Designing a nanobody against a RelE/ParE family toxin

The target, a type II toxin-antitoxin system RelE/ParE family toxin from Oscillospiraceae: MKYNVVFEQLAENDLTDIFEYICNKLHEPETAVRIYRSLKKDILSLETMPFRFALLEEKPYKSMGVRCIAIENYTAFYIPDNNTKTVHILRVLYNRRDWQAIL

The starting nanobody, numbered sequentially along its chain: EVQLVESGGGLVQPGGSLRLSCTASGMISNIKIMGWYRQAPGNQRELAATIRKYRSPKYADSVKGRFTISRDKNTVYLQMNSLKPEDTAVYYCHLFVGAPSIPAEFYWGQGTQVTVSS

Predicted complex (target, then binder):
């Protein structure tokens, strides 16, 4: 069974921010493309078994159904919806940022 | 296939102005970023300016206040004012595409020479 993975606008912006940061900081667009592709591939793996990762423990995210997947130095935050068979990708953030202040 | 066609380079005196343009053609959708890199001989290439949807344009510190990037559909422009000899470089147009349903790709133009000399 496959879920439809949908990137919310903020998550699309986050991915583009990651690409732009790598280009601006390192002047290495080839590295930026590789990282962007890798993140997207791993996030799209949520089309199967999207409930396999634990809910966030913090309120109100737990009751909202927010889960996360760690991908190298990044974390994607998402909500799977079994009724619509959809996975909503909310944010994609660098691991060392304070995601609680940003979410 | 995606092609980037650049124009507007040339020789200019210090203090002068040039306007670069670059048009993306081919089957192009979901352009996330357009912009300009530059590379002087013997130096690493430098990202000079970028423009994207939902964010302000970004500039390298070395060109901030003198260069202005703008976009009209699939064409990106770089207005270069108060040019200095240090701005002498090959300027490369670039774009980044990406969408959930298509592979992410980065494309370069062939480059246009800008020479600032008295």
């Amino acid at each position: 069974m496959k879920y439809n993975v949908v990137f919310e606008q903020l998550a699309e912006n986050d991915l583009t921010d990651i690409f732009e940061y790598i280009c601006n900081k390192l002047h290495e667009p080839e590295t930026a493309v590789r990282i962007y592709r890798s993140l997207k591939k791993d996030i799209l793996s949520l089309e199967t078994m999207p409930f396999r990762f634990a809910l966030l423990e913090e309120k109100p995210y737990k009751s909202m159904g927010v889960r996360c997947i760690a991908i190298e130095n990044y974390t994607a935050f998402y909500i799977p919806d079994n009724n619509t068979k959809t996975v909503h990708i909310l944010r994609v953030l660098y691991n060392r940022r304070d995601w609680q202040a940003i979410l | 296939e995606v092609q980037l066609v650049e124009s507007g380079g040339g020789l200019v005196q210090p203090g002068g102005s040039l306007r670069l343009s670059c048009t993306a053609s081919g089957m192009i959708s979901n352009i996330k970023i357009m912009g300009w890199y530059r590379q002087a001989p013997g130096n690493q290439r430098e990202l000079a300016a970028t423009i994207r949807k939902y964010r302000s344009p970004k500039y390298a510190d070395s060109v901030k206040g003198r260069f202005t990037i703008s976009r009209d559909k699939n064409t990106v422009y770089l207005q270069m004012n108060s040019l200095k000899p240090e701005d002498t470089a090959v300027y490369y147009c670039h774009l980044f595409v990406g969408a959930p349903s298509i592979p992410a790709e980065f494309y370069w133009g062939q480059g246009t020479q800008v020479t600032v000399s008295s």

Every structure here is computed rather than measured, and every verdict on binding is a prediction drawn from a modeled interface.

Does R52F+F96N make the starting nanobody a better binder? No, it is predicted to be a far worse one. In CDR2, R52 packs against the target's T16 and D17 and forms salt bridges with D17 and E20. In CDR3, F96 rests on the target's F19, V33 and Y36. The swaps remove a positive charge from an acidic patch and put a polar amide on a hydrophobic one. The variant has no reliable modeled pose, and either swap could be responsible.

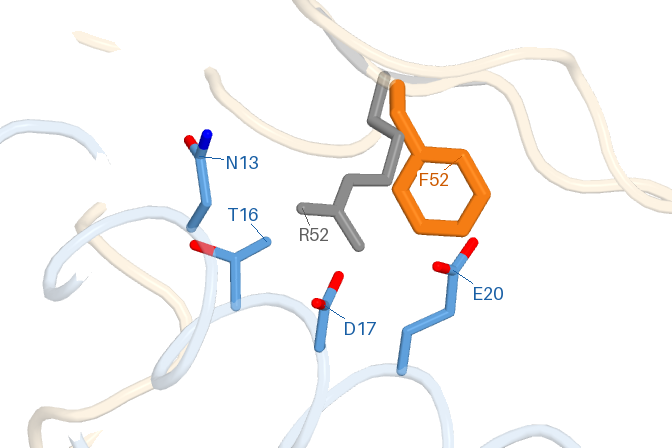
R52F, laid onto the earlier design's pose, with the old side chain gray, the new one orange and target residues N13, T16, D17 and E20 blue. Here and below, any dashes link polar atoms that lie close in one sampled model; the description keeps to bonds found in a majority of the models.

Would K32R+R52Y be a stronger or a weaker candidate for binding the target? Much weaker, the prediction suggests. K32, in CDR1, forms a salt bridge with the target's E12, and arginine preserves that charge. Tyrosine at 52 cannot form salt bridges with D17 and E20, making it the likelier culprit, though the swaps are not separated and no trustworthy pose emerges.

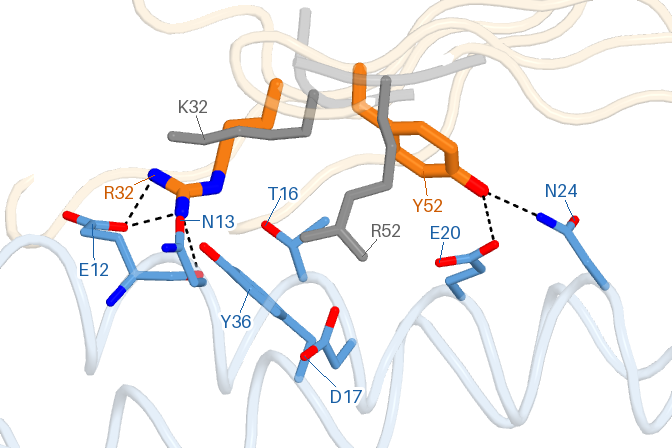
K32R+R52Y with target residues including E12, D17 and E20.

How would you describe the predicted impact of F96V+G98E on binding? Strongly negative, most likely. Valine has less reach than phenylalanine toward the target's F19, V33 and Y36. The binder's G98, in CDR3, only grazes Y36, and glutamate adds bulk and charge there. With no dependable placement for the variant, the harm could come from either.

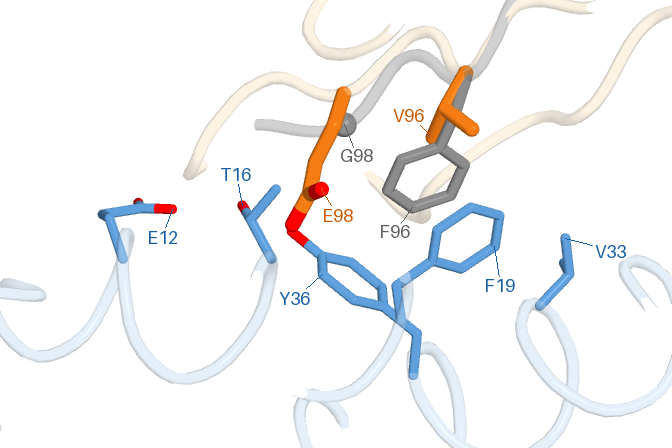
F96V+G98E, laid onto the earlier design's pose, with target residues including F19, V33 and Y36.

Can the A99G variant out-bind the starting design? Yes, it is predicted to. In CDR3, the backbone of A99 makes a hydrogen bond to the target's K40. G99 keeps that bond and adds another to Y36. Losing the methyl group probably lets the loop settle into a shape that presents its backbone better. A99G is carried forward as the best design so far.

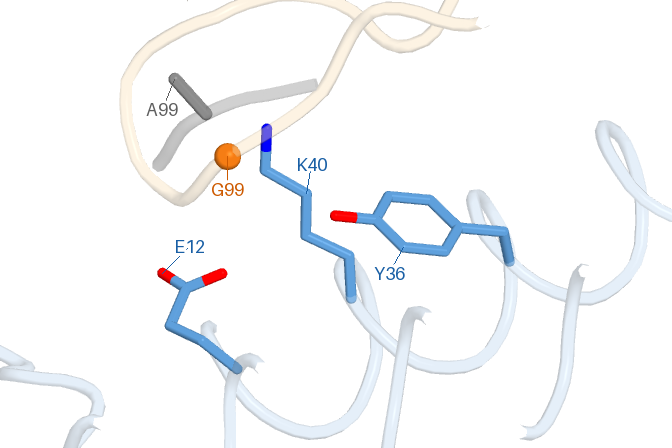
A99G with the target's E12, Y36 and K40.

Does adding A104Y disrupt the binder's association with the target? Yes, the modeled association is severely disrupted. A104, in CDR3, sits against the target's Y36 while its backbone makes a hydrogen bond to R37. The tyrosine variant finds no convincing pose, which suggests that a spot suited to a methyl group has no room for a ring.

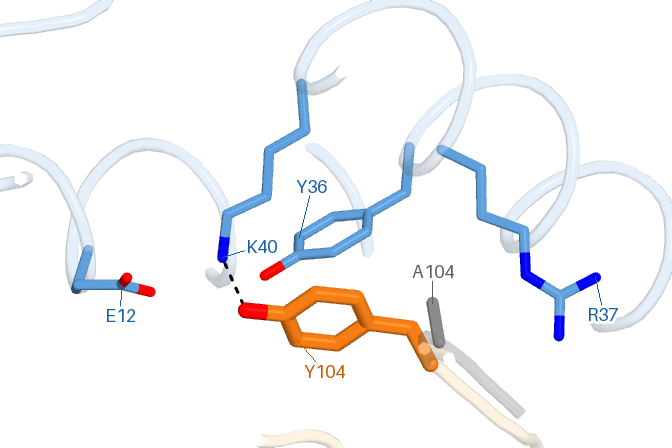
A104Y with target residues including Y36, R37 and K40.

Does the nanobody bind better with F96T? No, it is expected to bind far worse than the best design so far, and its placement becomes uncertain. This swap isolates position 96. Threonine is small and partly polar, so it presumably cannot cover the target's F19, V33 and Y36 as the phenylalanine ring does.

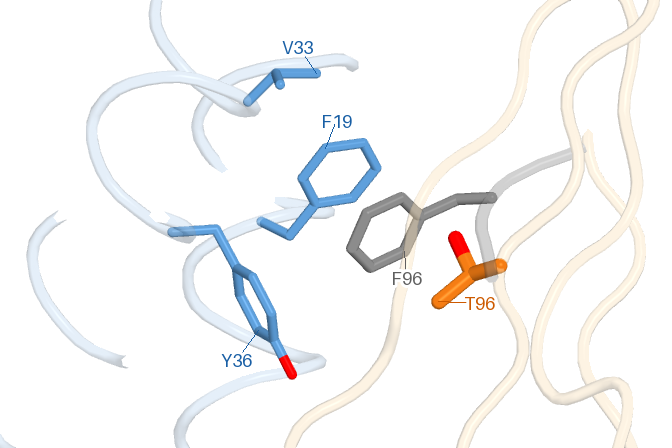
F96T with the target's F19, V33 and Y36.

Does R52S make this a better binder? No, a far worse one, by prediction. In the best design so far, R52 makes a hydrogen bond to the backbone of the target's N13, besides packing on T16 and D17 and pairing with D17 and E20. Serine has neither the length nor the charge for that job. Replacing this arginine alone is enough to leave the model without a credible pose.

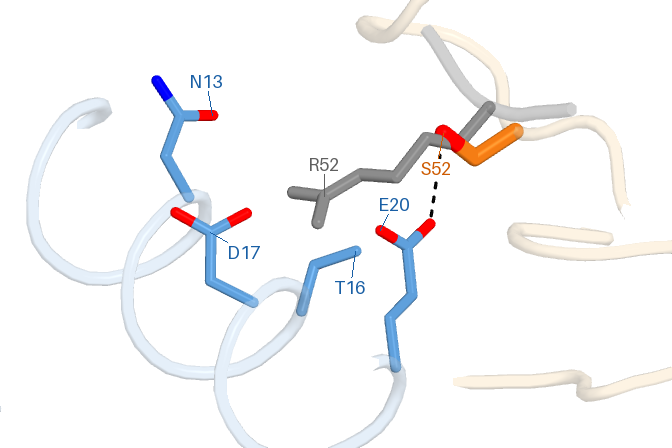
R52S with the target's N13, T16, D17 and E20.

Would R52T+G98Y be a stronger or a weaker candidate? Far weaker, it seems from the modeling, which yields no settled pose. Threonine, like serine, is short and neutral where R52 spans the target's D17 and E20. That loss could account for the result, so little can be learned about replacing the binder's G98, which hardly meets the target's Y36, with a ring.

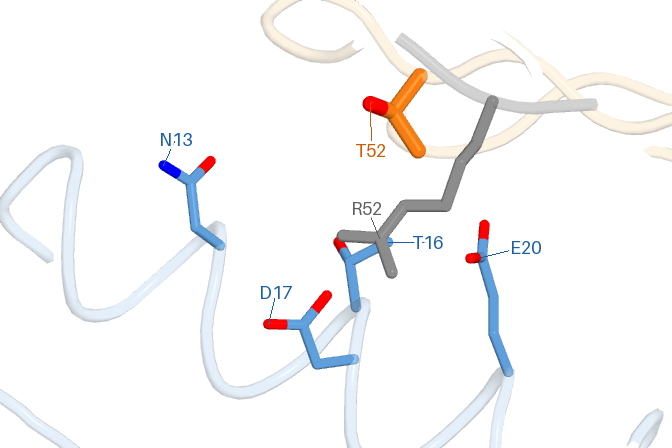
R52T with the target's N13, T16, D17 and E20.

What is the predicted impact of R55Y on binding? Negligible, most likely. R55, in CDR2, forms a salt bridge with the target's D17, whereas Y55 merely brushes N13 and D17. The hydrogen bond from the binder's T50 to the target's E20 also disappears. The contacts do not explain why these losses cost so little, but this arginine appears more replaceable than R52. The swap is not kept.

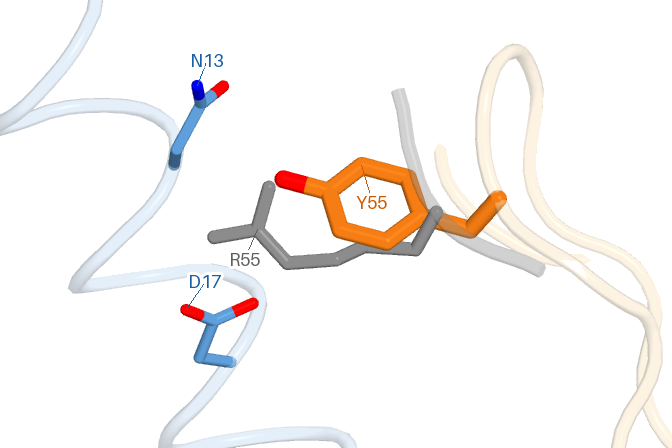
R55Y with the target's N13 and D17.

Can R52Q+F96L out-bind the best design so far? No, it is predicted to fall far short. Glutamine can donate hydrogen bonds but brings no charge to the target's D17 and E20. Leucine is hydrophobic but offers no aromatic face to F19 and Y36. Even these milder replacements give no reliable pose together, and their separate effects are unknown.

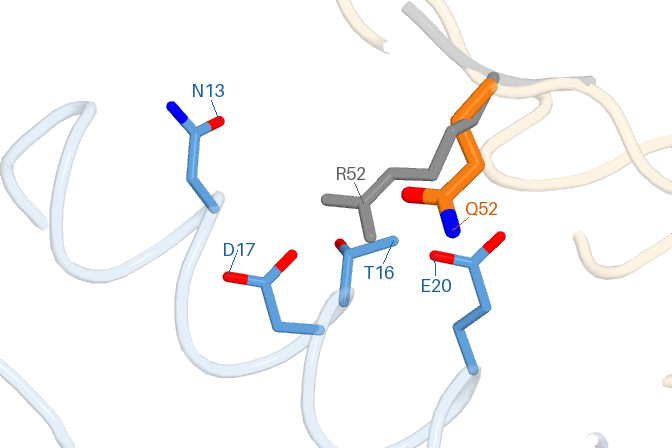
R52Q, laid onto the earlier design's pose, with the target's N13, T16, D17 and E20.

Does K32L+I33A disrupt association with the target? Yes, badly, according to the model. In CDR1, leucine removes the charge that K32 pairs with the target's E12, while alanine trims away most of the I33 side chain that lies against T16, F19 and E20. Lost charge pairing and a gap in the packing are both plausible causes, and the variant cannot be placed with confidence.

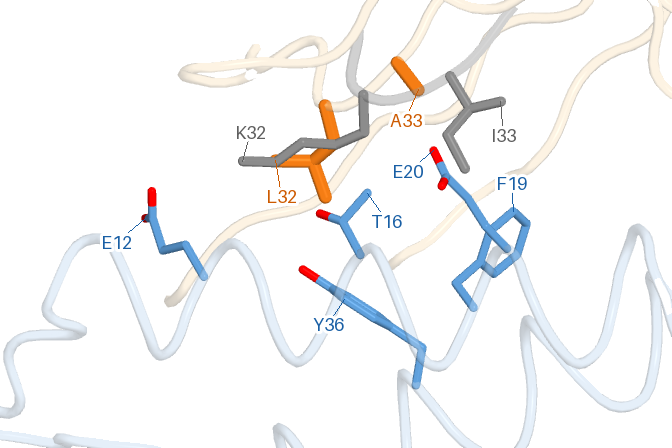
K32L+I33A with the target's E12, T16, F19, E20 and Y36.

Does the nanobody bind better with Y54H+K58R? No, the prediction is about the same as for the best design so far. In CDR2, Y54 leans on the target's Q9, but the smaller H54 makes no lasting contact. K58 forms a salt bridge with the target's E20, while R58 only packs against it. Those two interactions may contribute little, although offsetting effects cannot be excluded. Neither swap is kept.

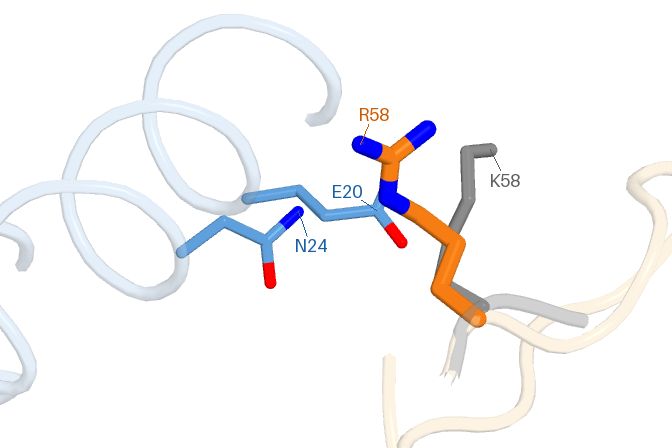
K58R with the target's E20 and N24.

Does K32L+F106L make this a better binder? Yes, it is predicted to. L32 gives up the salt bridge with the target's E12 and packs on Y36, a suitable partner for a hydrophobic side chain. In CDR3, L106 keeps the contacts F106 has with the target's P29 and V33 but no longer reaches F19. The framework contacts change too: the binder's Y37 leaves the target's H27 and P29 and gains a hydrogen bond to N24, and the binder's L47 loses its backbone hydrogen bond to H27.

Neither swap can be credited alone. Since K32L is tolerated here, however, I33A becomes the main suspect in K32L+I33A. Both new leucines join A99G in the best design so far.

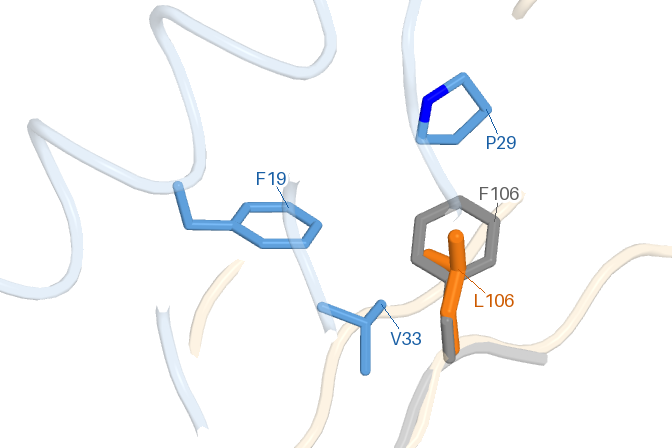
F106L with the target's F19, P29 and V33.

Would adding G99R give a stronger or a weaker candidate? A much weaker one, the modeling suggests. R99 keeps the backbone hydrogen bond to the target's K40 but loses the one to Y36. Along the loop, the binder's P100 loses its packing on E12, and I102 its backbone hydrogen bond to K40. A bulky side chain probably forces the loop out of the shape glycine allows.

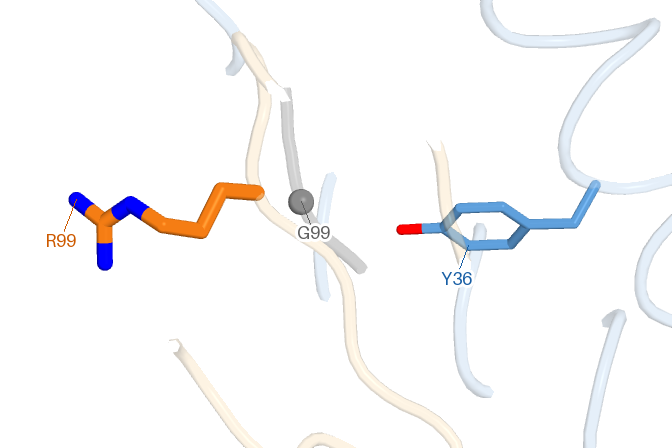
G99R with the target's Y36.

How would you describe the predicted impact of G99N? Negative, most likely. Unlike glycine, with its backbone bonds to the target's Y36 and K40, N99 holds no persistent contact. The binder's P100 comes away from F7 and E12, and I102 again loses its bond to K40. The contacts do not explain why asparagine costs less than arginine, but glycine outperforms all three alternatives, which suggests that any side chain hinders this turn.

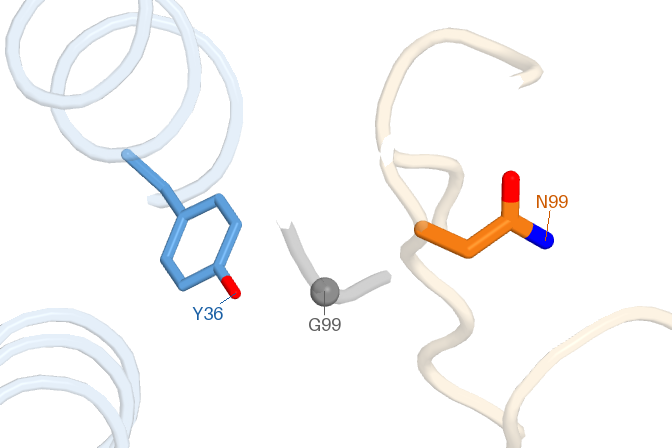
G99N with the target's Y36.

Can the R55S variant out-bind the best design so far? No, it is expected to fall short. The salt bridge to the target's D17 goes, S55 makes no stable contact in its place, and the neighboring Y54 loses its packing on the target's Q9. Since tyrosine is tolerated at 55 in an earlier design, charge alone is an unlikely explanation. A large side chain may help support this part of CDR2.

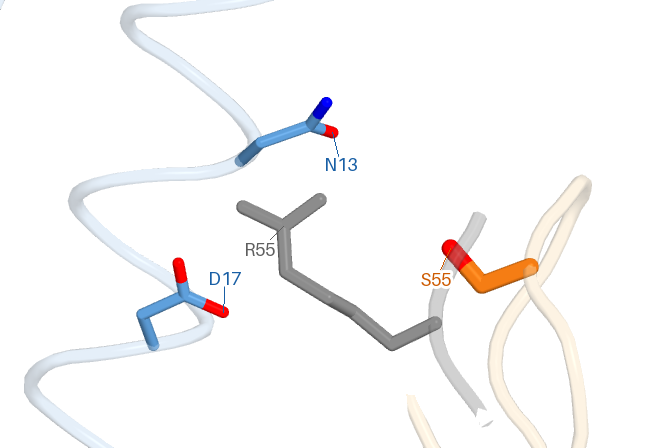
R55S with the target's N13 and D17.

Does I102L disrupt association with the target? Yes, the predicted association is weaker. Both I102 and L102, in CDR3, make a backbone hydrogen bond to the target's K40, so the contacts leave the drop unexplained. Isoleucine branches closer to the backbone and may hold the loop in a more useful shape. The swap is not kept.

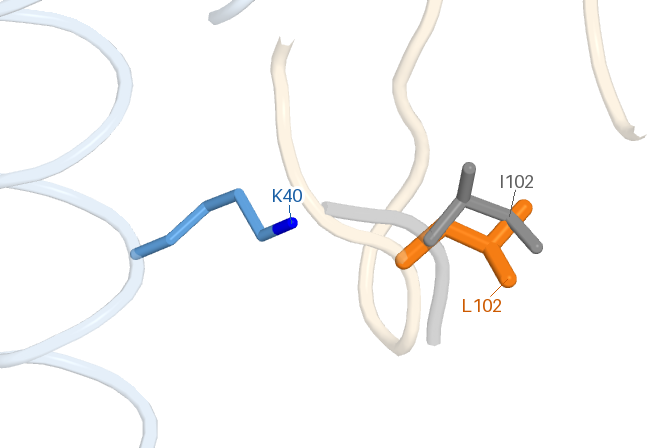
I102L with the target's K40.

The best design overall carries K32L+A99G+F106L. It is predicted to bind far better than the starting nanobody, and its interface is modeled with confidence.

Its sequence: EVQLVESGGGLVQPGGSLRLSCTASGMISNILIMGWYRQAPGNQRELAATIRKYRSPKYADSVKGRFTISRDKNTVYLQMNSLKPEDTAVYYCHLFVGGPSIPAELYWGQGTQVTVSS

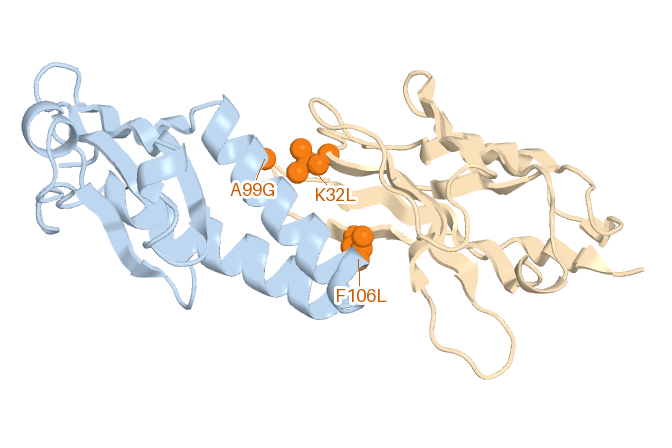
The whole final complex, with the target pale blue, the binder pale orange and the side chains that differ from the start as orange spheres.

What does this target want from a binder? The predictions favor two anchors on its largely helical site: arginine at binder position 52, reaching the acidic D17 and E20, and phenylalanine at 96, lying against F19 and Y36. Every design that replaces either fares far worse in the model. They also favor a CDR3 that can offer its backbone to the target's Y36, R37 and K40, with glycine at 99, isoleucine at 102 and a small alanine at 104.

Around these, the predictions favor leucines at binder positions 32 and 106, as a pair, against the target's Y36, P29 and V33. The binder's I33 is probably worth keeping for its packing on T16, F19 and E20. Position 55 does best with a large side chain, arginine or tyrosine, while 54 and 58 tolerate the conservative pair of swaps tried. The changes to avoid, on these predictions, are removing the charge at 52, shrinking the ring at 96, cutting 55 down to serine and adding bulk at 99 or 104.